Fitting a minibinder to a CENP-V/GFA domain protein

An arginine stands on a loop of our target, a CENP-V/GFA domain-containing protein from Onygenales, offering a positive charge, a long greasy stem and an accessible backbone. Nearby lie hydrophobic strand residues and a cysteine-rich loop.

The target sequence: MACESPPGLEEWQQKPPYQIQGGEKFGTVYWTGKCHCGRVEYRINRERPLDSKYCHCTGCQVLHGAPFQWAAIFHKSDMTFTHGHQGLNFYNSAEQQHAHHLPCKVSCSYCHSPIMDEGRNVILLFPGLCEVEGKAAVGKTVQQIFEPR

The starting binder, 94 residues long: GLEVKIISKEGEQEPKEVRNPKKREVLRILRRALGVSTMEEVVREFRRRFGDEIEMQVRPEDDAIVLWIDGDLVWVLFSFDRRGRVTRVIFIDD

In silico complex, binder last:
């Protein structure tokens, strides 16, 4: 049986993680990301993440189906979706619910590619979907730039 | 290197001193934990020190603790040595 919505969720906890910006206002694009099926696409206008890390815990392995999770920290304003933002799934791991209750996991609703862990003003982006955009990151790979120290 | 790195709120200049007393105390606890404490011990210390003054969500699947402090979301992201002792923390004032 569905319960009443819990009181105490603030507006920022329910806002979508996306913005769509055209053209010049977004600035220089350094990275693009695309899910496996291509339905979700985004751009990143910050050359280097604020920081990044690997997580080797059992929960990370279960959630991502991988030997570890790789996350890179950006501000939400560093990212814009260019396609498919209405086809996102949201999973709140603490509540174990499909709900856009921050912080939550974000993935493509069709192919399930993991995209990010969404916070209030930051995202913990999963860089495996990212590619270099043009000449912005000349001489570096995504792995070299986003790899933890 | 053992460290606590602070990521400030968007639009704030680095280095920005954390002014909130509860966030300062969180940072003090984290700095004292480096090389010494496990994540579980940090969780216990947060619960002992703050009780209901802050809301805390432990996210073992991200090696993280999420805190709500005076209306702000704070991420505490941990890295560990082979024995499970905290070696690095990323404190995100979100």
């Amino acid at each position: 049986m569905a319960c009443e919505s819990p009181p105490g969720l603030e507006e920022w906890q329910q806002k979508p993680p996306y913005q769509i910006q055209g053209g010049e206002k977004f600035g220089t694009v350094y990275w693009t990301g695309k899910c496996h099926c291509g339905r979700v696409e985004y751009r990143i206008n910050r050359e280097r993440p604020l920081d990044s890390k690997y997580c080797h815990c059992t929960g990370c392995q279960v959630l991502h189906g991988a030997p570890f999770q790789w996350a890179a920290i950006f501000h939400k304003s560093d990212m814009t979706f260019t396609h498919g933002h209405q086809g996102l799934n949201f999973y709140n791991s603490a509540e174990q619910q499909h709900a856009h209750h921050l912080p939550c996991k974000v993935s493509c609703s069709y192919c399930h590619s993991p995209i990010m862990d969404e916070g209030r003003n930051v995202i913990l982006l999963f860089p495996g979907l990212c590619e270099v955009e043009g000449k912005a990151a000349v001489g570096k790979t995504v792995q070299q730039i986003f790899e933890p120290r | 290197g053992l460290e606590v790195k602070i990521i400030s709120k968007e639009g704030e200049q680095e280095p920005k001193e954390v002014r909130n007393p509860k966030k300062r105390e969180v940072l003090r606890i984290l700095r004292r934990a480096l090389g010494v404490s496990t994540m579980e011990e940090v969780v216990r210390e947060f619960r002992r020190r703050f009780g209901d003054e802050i809301e805390m969500q432990v996210r073992p699947e991200d090696d993280a603790i999420v805190l709500w402090i005076d209306g702000d979301l704070v991420w505490v992201l941990f890295s560990f040595d082979r024995r499970g002792r905290v070696t690095r923390v990323i404190f995100i004032d979100d």

That arginine is R120. Swapped residues below belong to the binder, and the residues they touch belong to the target. Every structure and effect comes from comparing computer predictions, with nothing measured.

We begin with D72Y/F78Q, both on the binder's fourth strand. D72 forms a salt bridge with R120, and F78 hydrogen-bonds to K53 through its backbone. Predicted binding is essentially unchanged, so the start remains the current lead. Y72 only grazes R120, suggesting the bridge is dispensable, while Q78 keeps a bond that needs no particular side chain.

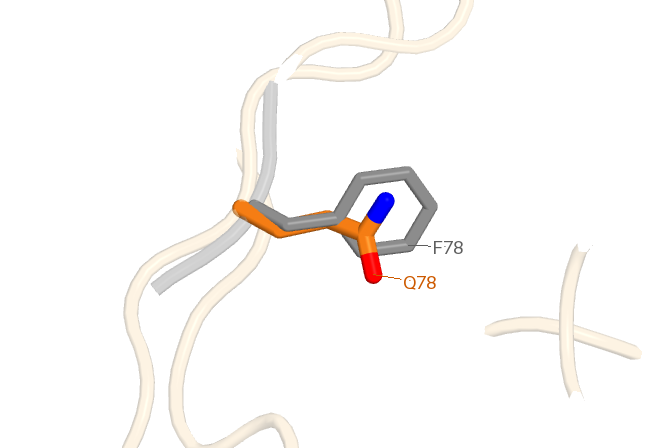
F78Q, with no target residue near enough to draw; close-ups show old side chains in gray, new ones in orange and target residues in blue. Throughout, dashed lines are the polar contacts of just the one model drawn; the text goes by what most predictions agree on, which may be fewer bonds.

Next is G71M/L73I. G71, in a loop, bonds to R120 through its backbone, and L73, on the fourth strand, rests against G119 and R120. The calculation is indifferent, and the lead stays. M71 keeps the bond, and isoleucine, similar to leucine in size and greasiness, still meets R120.

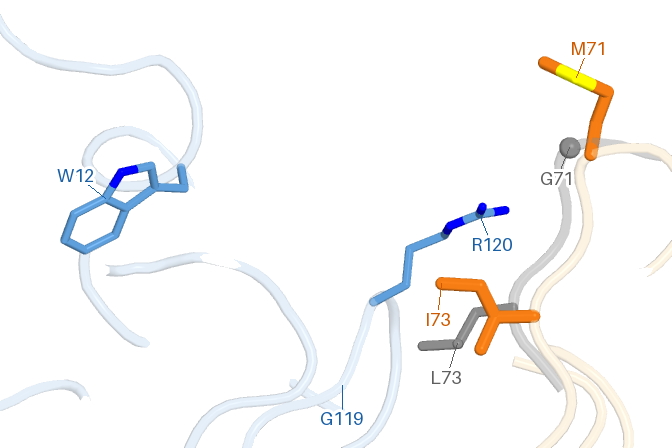
G71M/L73I beside target W12, G119 and R120.

I7F/I90V changes the first and fifth strands, where I7 touches target L50 and I73, and I90 touches D51 and I73. The pair is disfavored by the calculation and dropped. F7 meets L50 and D51, and the shorter V90 hardly reaches its partners. Both lose their grip on target I73, a plausible cause.

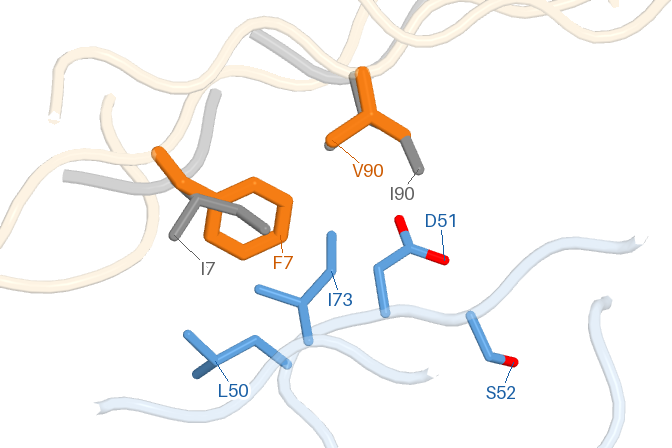
I7F/I90V with target L50, D51, S52 and I73.

L73S/R88N replaces the leucine against G119 and R120 and the fifth-strand arginine that pairs with D51. This is expected to hurt greatly, and no reliable complex emerges. Losing a hydrophobic contact and a salt bridge together may be too much.

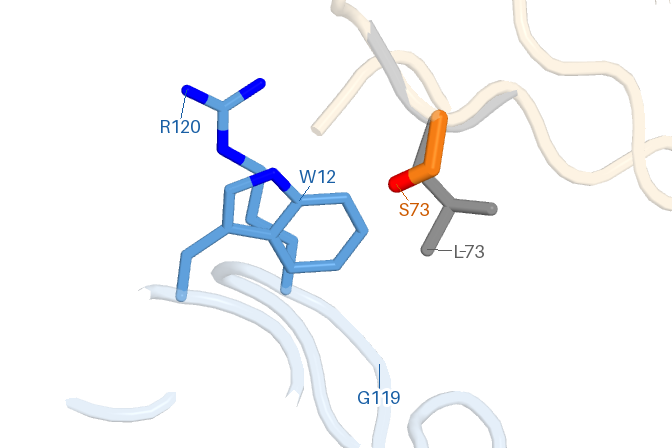
L73S, overlaid on the lead's pose, near target W12, G119 and R120.

In W75Y/I90F, the fourth-strand tryptophan starts out spanning P103, D117, G119, V122 and L124, while I90 lies on D51 and I73. The predicted effect is positive, making this the current lead. Y75 covers G119 and V122 and hydrogen-bonds to the R120 backbone, F90 extends to K53, and binder E61 gains backbone bonds to T58 and G59. Any of these could contribute.

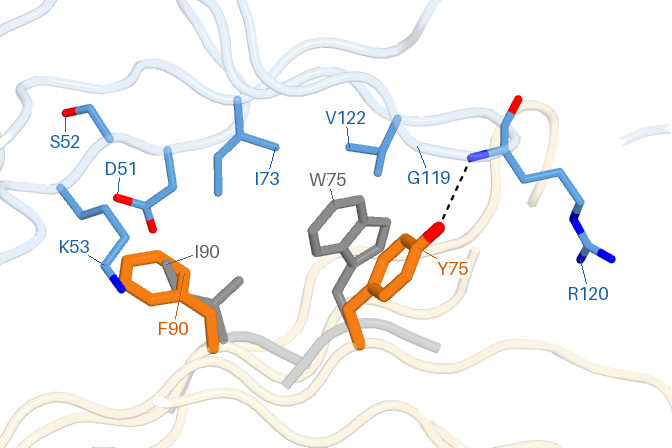
W75Y/I90F among target D51, S52, K53, I73, G119, R120 and V122.

I7Q/S79N alters the isoleucine on target L50 and I73, plus a fourth-strand serine that brushes K53. The calculation strongly disfavors it and cannot place the binder with confidence. Polar glutamine probably suits that greasy patch poorly, though N79 may share the blame.

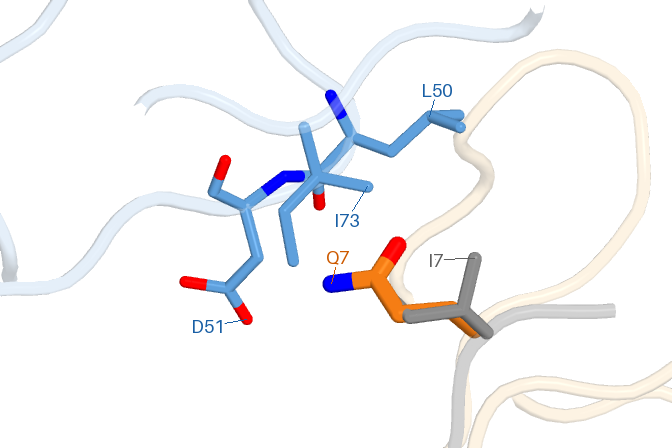
I7Q, overlaid on the lead's pose, by target L50, D51 and I73.

K5G/I92V takes the first-strand lysine salt-bridged to D51 and the fifth-strand isoleucine touching V122. Binding is predicted to be badly impaired, with no dependable pose. Glycine removes the charge and may loosen the strand, while valine has less reach.

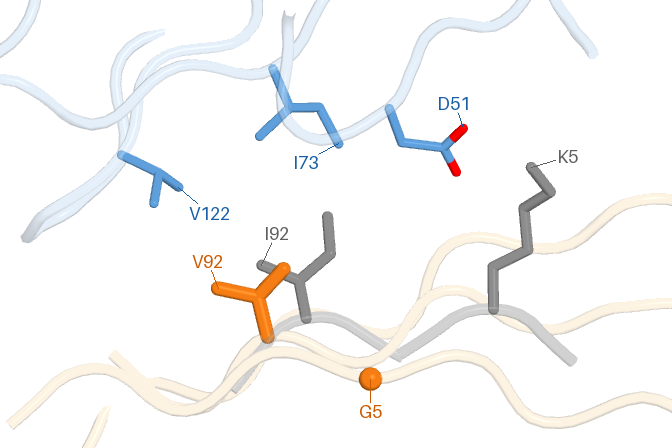
K5G/I92V with target D51, I73 and V122.

Now comes W68E/Y75W. W68, on the third strand, has no stable target contact, and Y75 touches G119 and V122 and bonds to the R120 backbone. The pair is expected to help and becomes the current lead. The restored W75 leans on P103, binder L77 picks up K53, and E68 makes no stable contact either. These contacts do not clearly explain the gain.

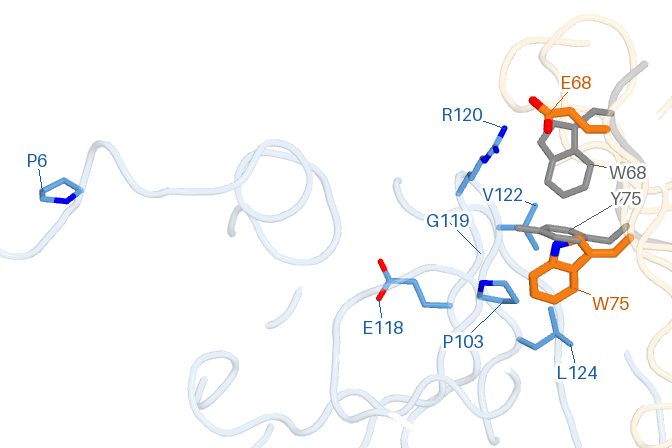
W68E/Y75W with target P6, P103, E118, G119, R120, V122 and L124.

I7H/L73P changes the binder's contacts with L50 and I73 at one spot and R120 at another. The predicted effect is sharply negative, leaving no credible pose. Histidine is more polar than isoleucine, and proline lacks the backbone NH used in strand pairing, so either could be responsible.

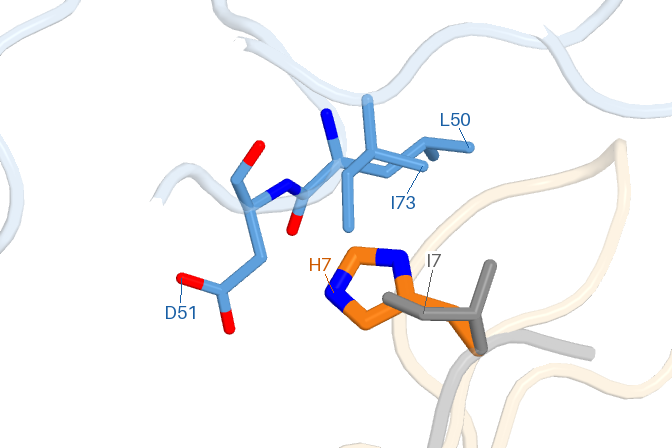
I7H, overlaid on the lead's pose, near target L50, D51 and I73.

In D62P/F90I, the loop aspartate only skims C57, G59 and S93, while F90 lies against D51, K53 and I73. The calculation favors this step, and it takes over as the current lead. P62 settles on C55, and I90 keeps D51 and I73. Binder R59 gains a bond to the P103 backbone and P60 meets S93, so proline may be holding the loop in a useful shape, although its effect is not isolated.

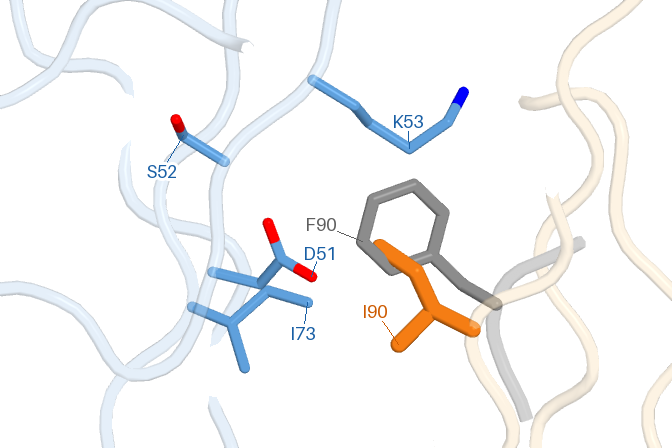
F90I with target D51, S52, K53 and I73.

L73F/R88Y puts rings in place of the leucine on R120 and the arginine bridging to D51. It is predicted to impair binding severely. F73 adds L102 and P103, but Y88 offers D51 only a hydrogen bond, and binder P60 leaves S93 and A94. The extra surface apparently cannot make up for those losses.

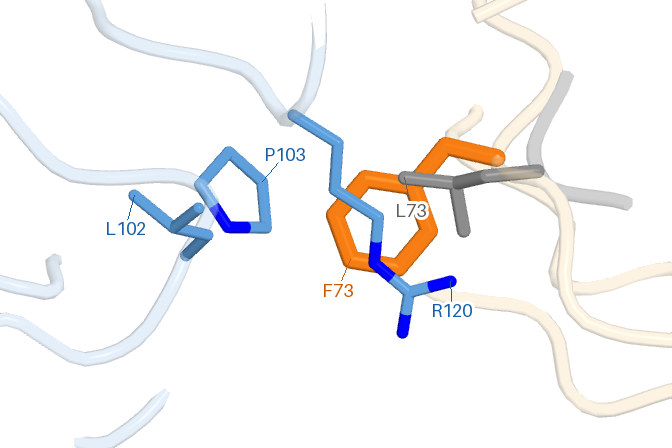
L73F against target L102, P103 and R120.

K9T/E61Y involves two loops. K9 scarcely meets H75, whereas E61 nestles against G59, C60 and L63, hydrogen-bonds to S93 and forms a salt bridge with K105. The calculation comes down heavily against it. T9 finds N121, but Y61 merely brushes C57 and S93. Losing the glutamate's fit and charge is the likelier cause.

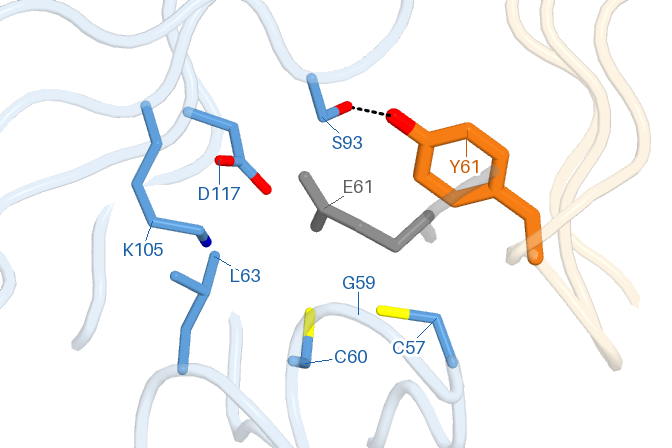
E61Y with target C57, G59, C60, L63, S93, K105 and D117.

R59E/G71L changes the loop arginine that bonds to S93 and the P103 backbone, and the glycine bonded to R120. The predicted effect is large and negative. The binder shifts, with E59 moving to Y54, C55 and H56 and L71 losing steady contact. Since methionine was tolerated at 71, the charge reversal looks more suspect.

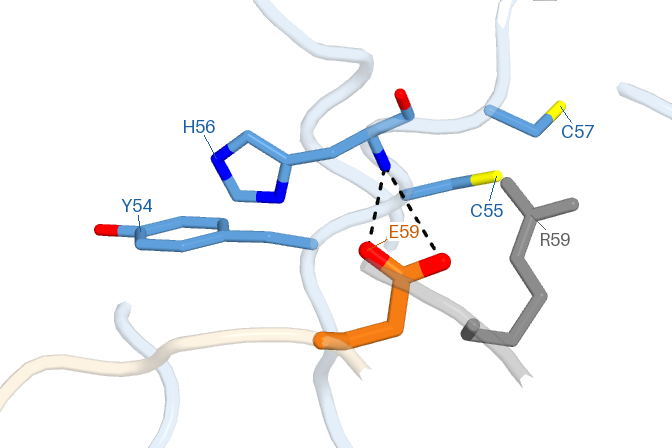
R59E by target Y54, C55, H56 and C57, with the old binder overlaid on the new pose.

With E3D/P60N, the first-strand glutamate starts in a salt bridge with R149, and the loop proline on S93 and A94. This is expected to hurt considerably. D3 seems too short to hold R149, N60 hardly touches the target, and binder R59 lets go of P103, perhaps because the loop relaxes.

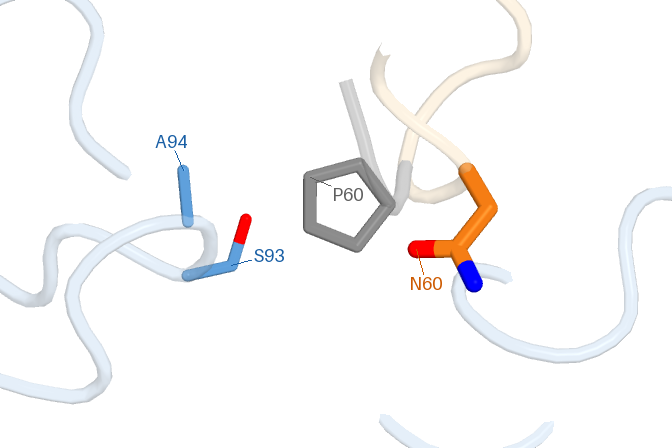
P60N with target S93 and A94.

E3D/P62F again changes the partner of R149, this time along with the proline on C55. It too is strongly disfavored. D3 loses the bridge, F62 reaches to L124, and binder P60 comes off S93 and A94. The ring may distort the loop, but E3D could account for much of both results.

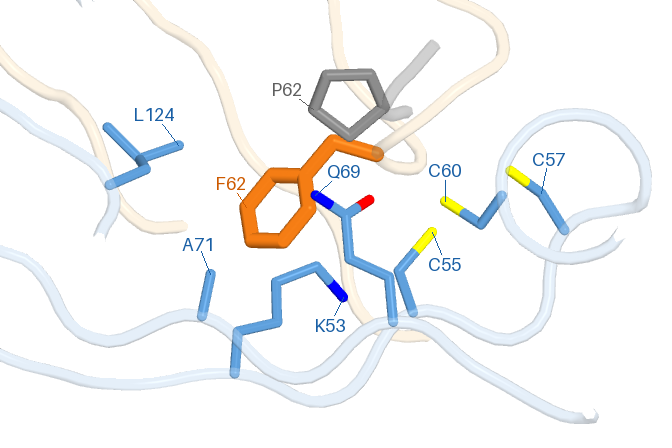
P62F among target K53, C55, C57, C60, Q69, A71 and L124.

R59F/A64S pairs the arginine at S93 and P103 with a third-strand alanine that has no lasting target contact. Predicted binding falls steeply. S64 stays clear, and F59 touches A94 and P103 but cannot replace arginine's hydrogen bonds. Binder E61 also loses its bridge to K105, suggesting these loop residues support one another.

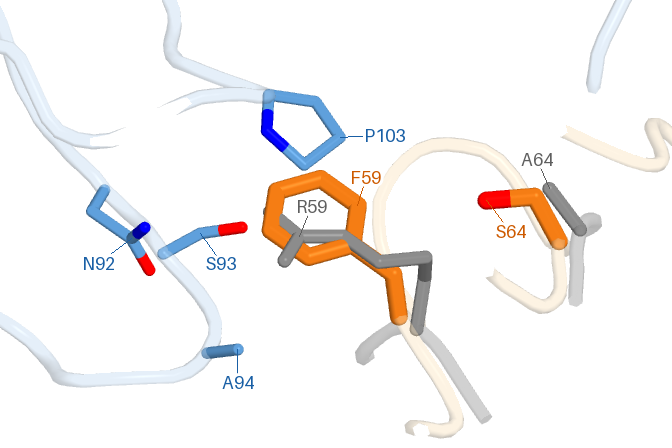
R59F/A64S near target N92, S93, A94 and P103.

P60F/L73W enlarges the proline on S93 and A94 and the leucine on R120. The calculation rates it far below the current lead. W73 adds L102 and P103, as phenylalanine did, but F60 makes only glancing contact and binder E61 slips from G59 and S93. Again the loop appears unsettled.

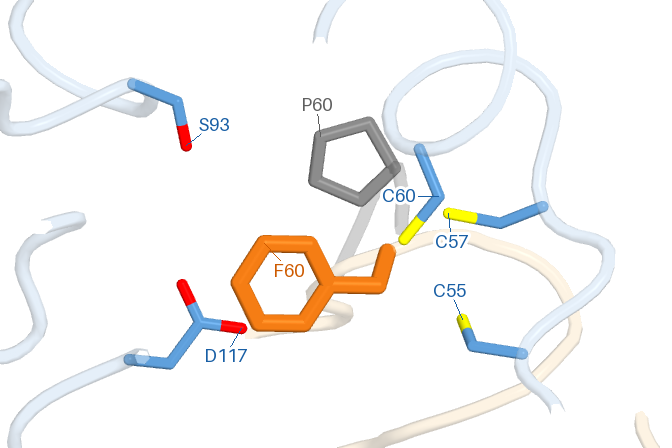
P60F with target C55, C57, C60, S93 and D117, the old binder overlaid on the new pose.

P60W/I90V changes that same proline and the isoleucine on D51 and I73. It is expected to hurt badly. Both new side chains make only faint contact, and the binder loses its links from R59 to P103 and E61 to K105. Bulk seems no substitute for proline's shape, and valine again looks too short.

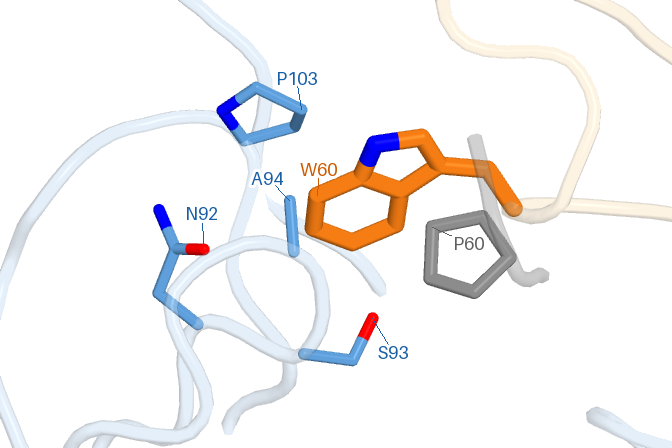
P60W near target N92, S93, A94 and P103.

The best design overall is the lead produced by D62P/F90I: GLEVKIISKEGEQEPKEVRNPKKREVLRILRRALGVSTMEEVVREFRRRFGDEIEMQVRPEPDAIVLEIDGDLVWVLFSFDRRGRVTRVIFIDD

Positions 75 and 90 have returned to their original residues, so only W68E and D62P separate it from the start. Even so, its predicted binding is far better, and its interface is modelled with confidence.

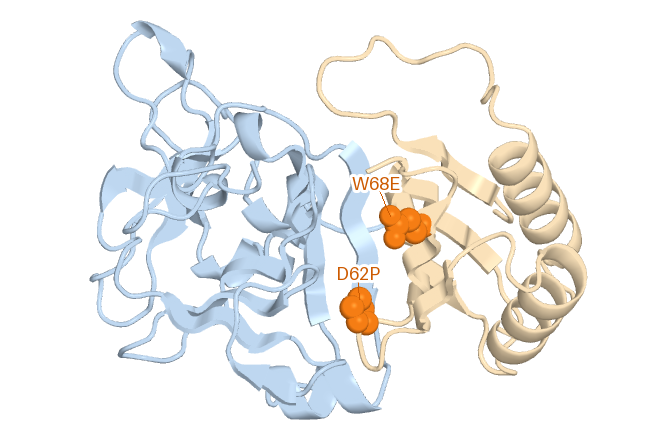
The final complex, target in pale blue and binder in pale orange, with side chains that differ from the start as orange spheres.

What does this target want? Swaps came in pairs, so each preference is an inference. The predictions favor a binder loop with R59 bonding to target S93 and P103, E61 pairing with K105, and prolines at 60 and 62 against S93, A94 and C55. They favor isoleucine at binder 7 and 90 over target I73, and at 92 by V122. Binder E3 should reach R149, and K5 and R88 should supply positive charge to D51. Near target R120 and P103, they favor leucine or isoleucine at 73 and tryptophan at 75, with tyrosine also workable there. Glutamate suits 68 for unclear reasons, while 72 and 78 look tolerant.

The predictions argue against aromatic rings at binder 59 through 62, polar residues at 7, serine, proline or large rings at 73, and shortening the side chains that reach the target's charges and hydrophobic patches.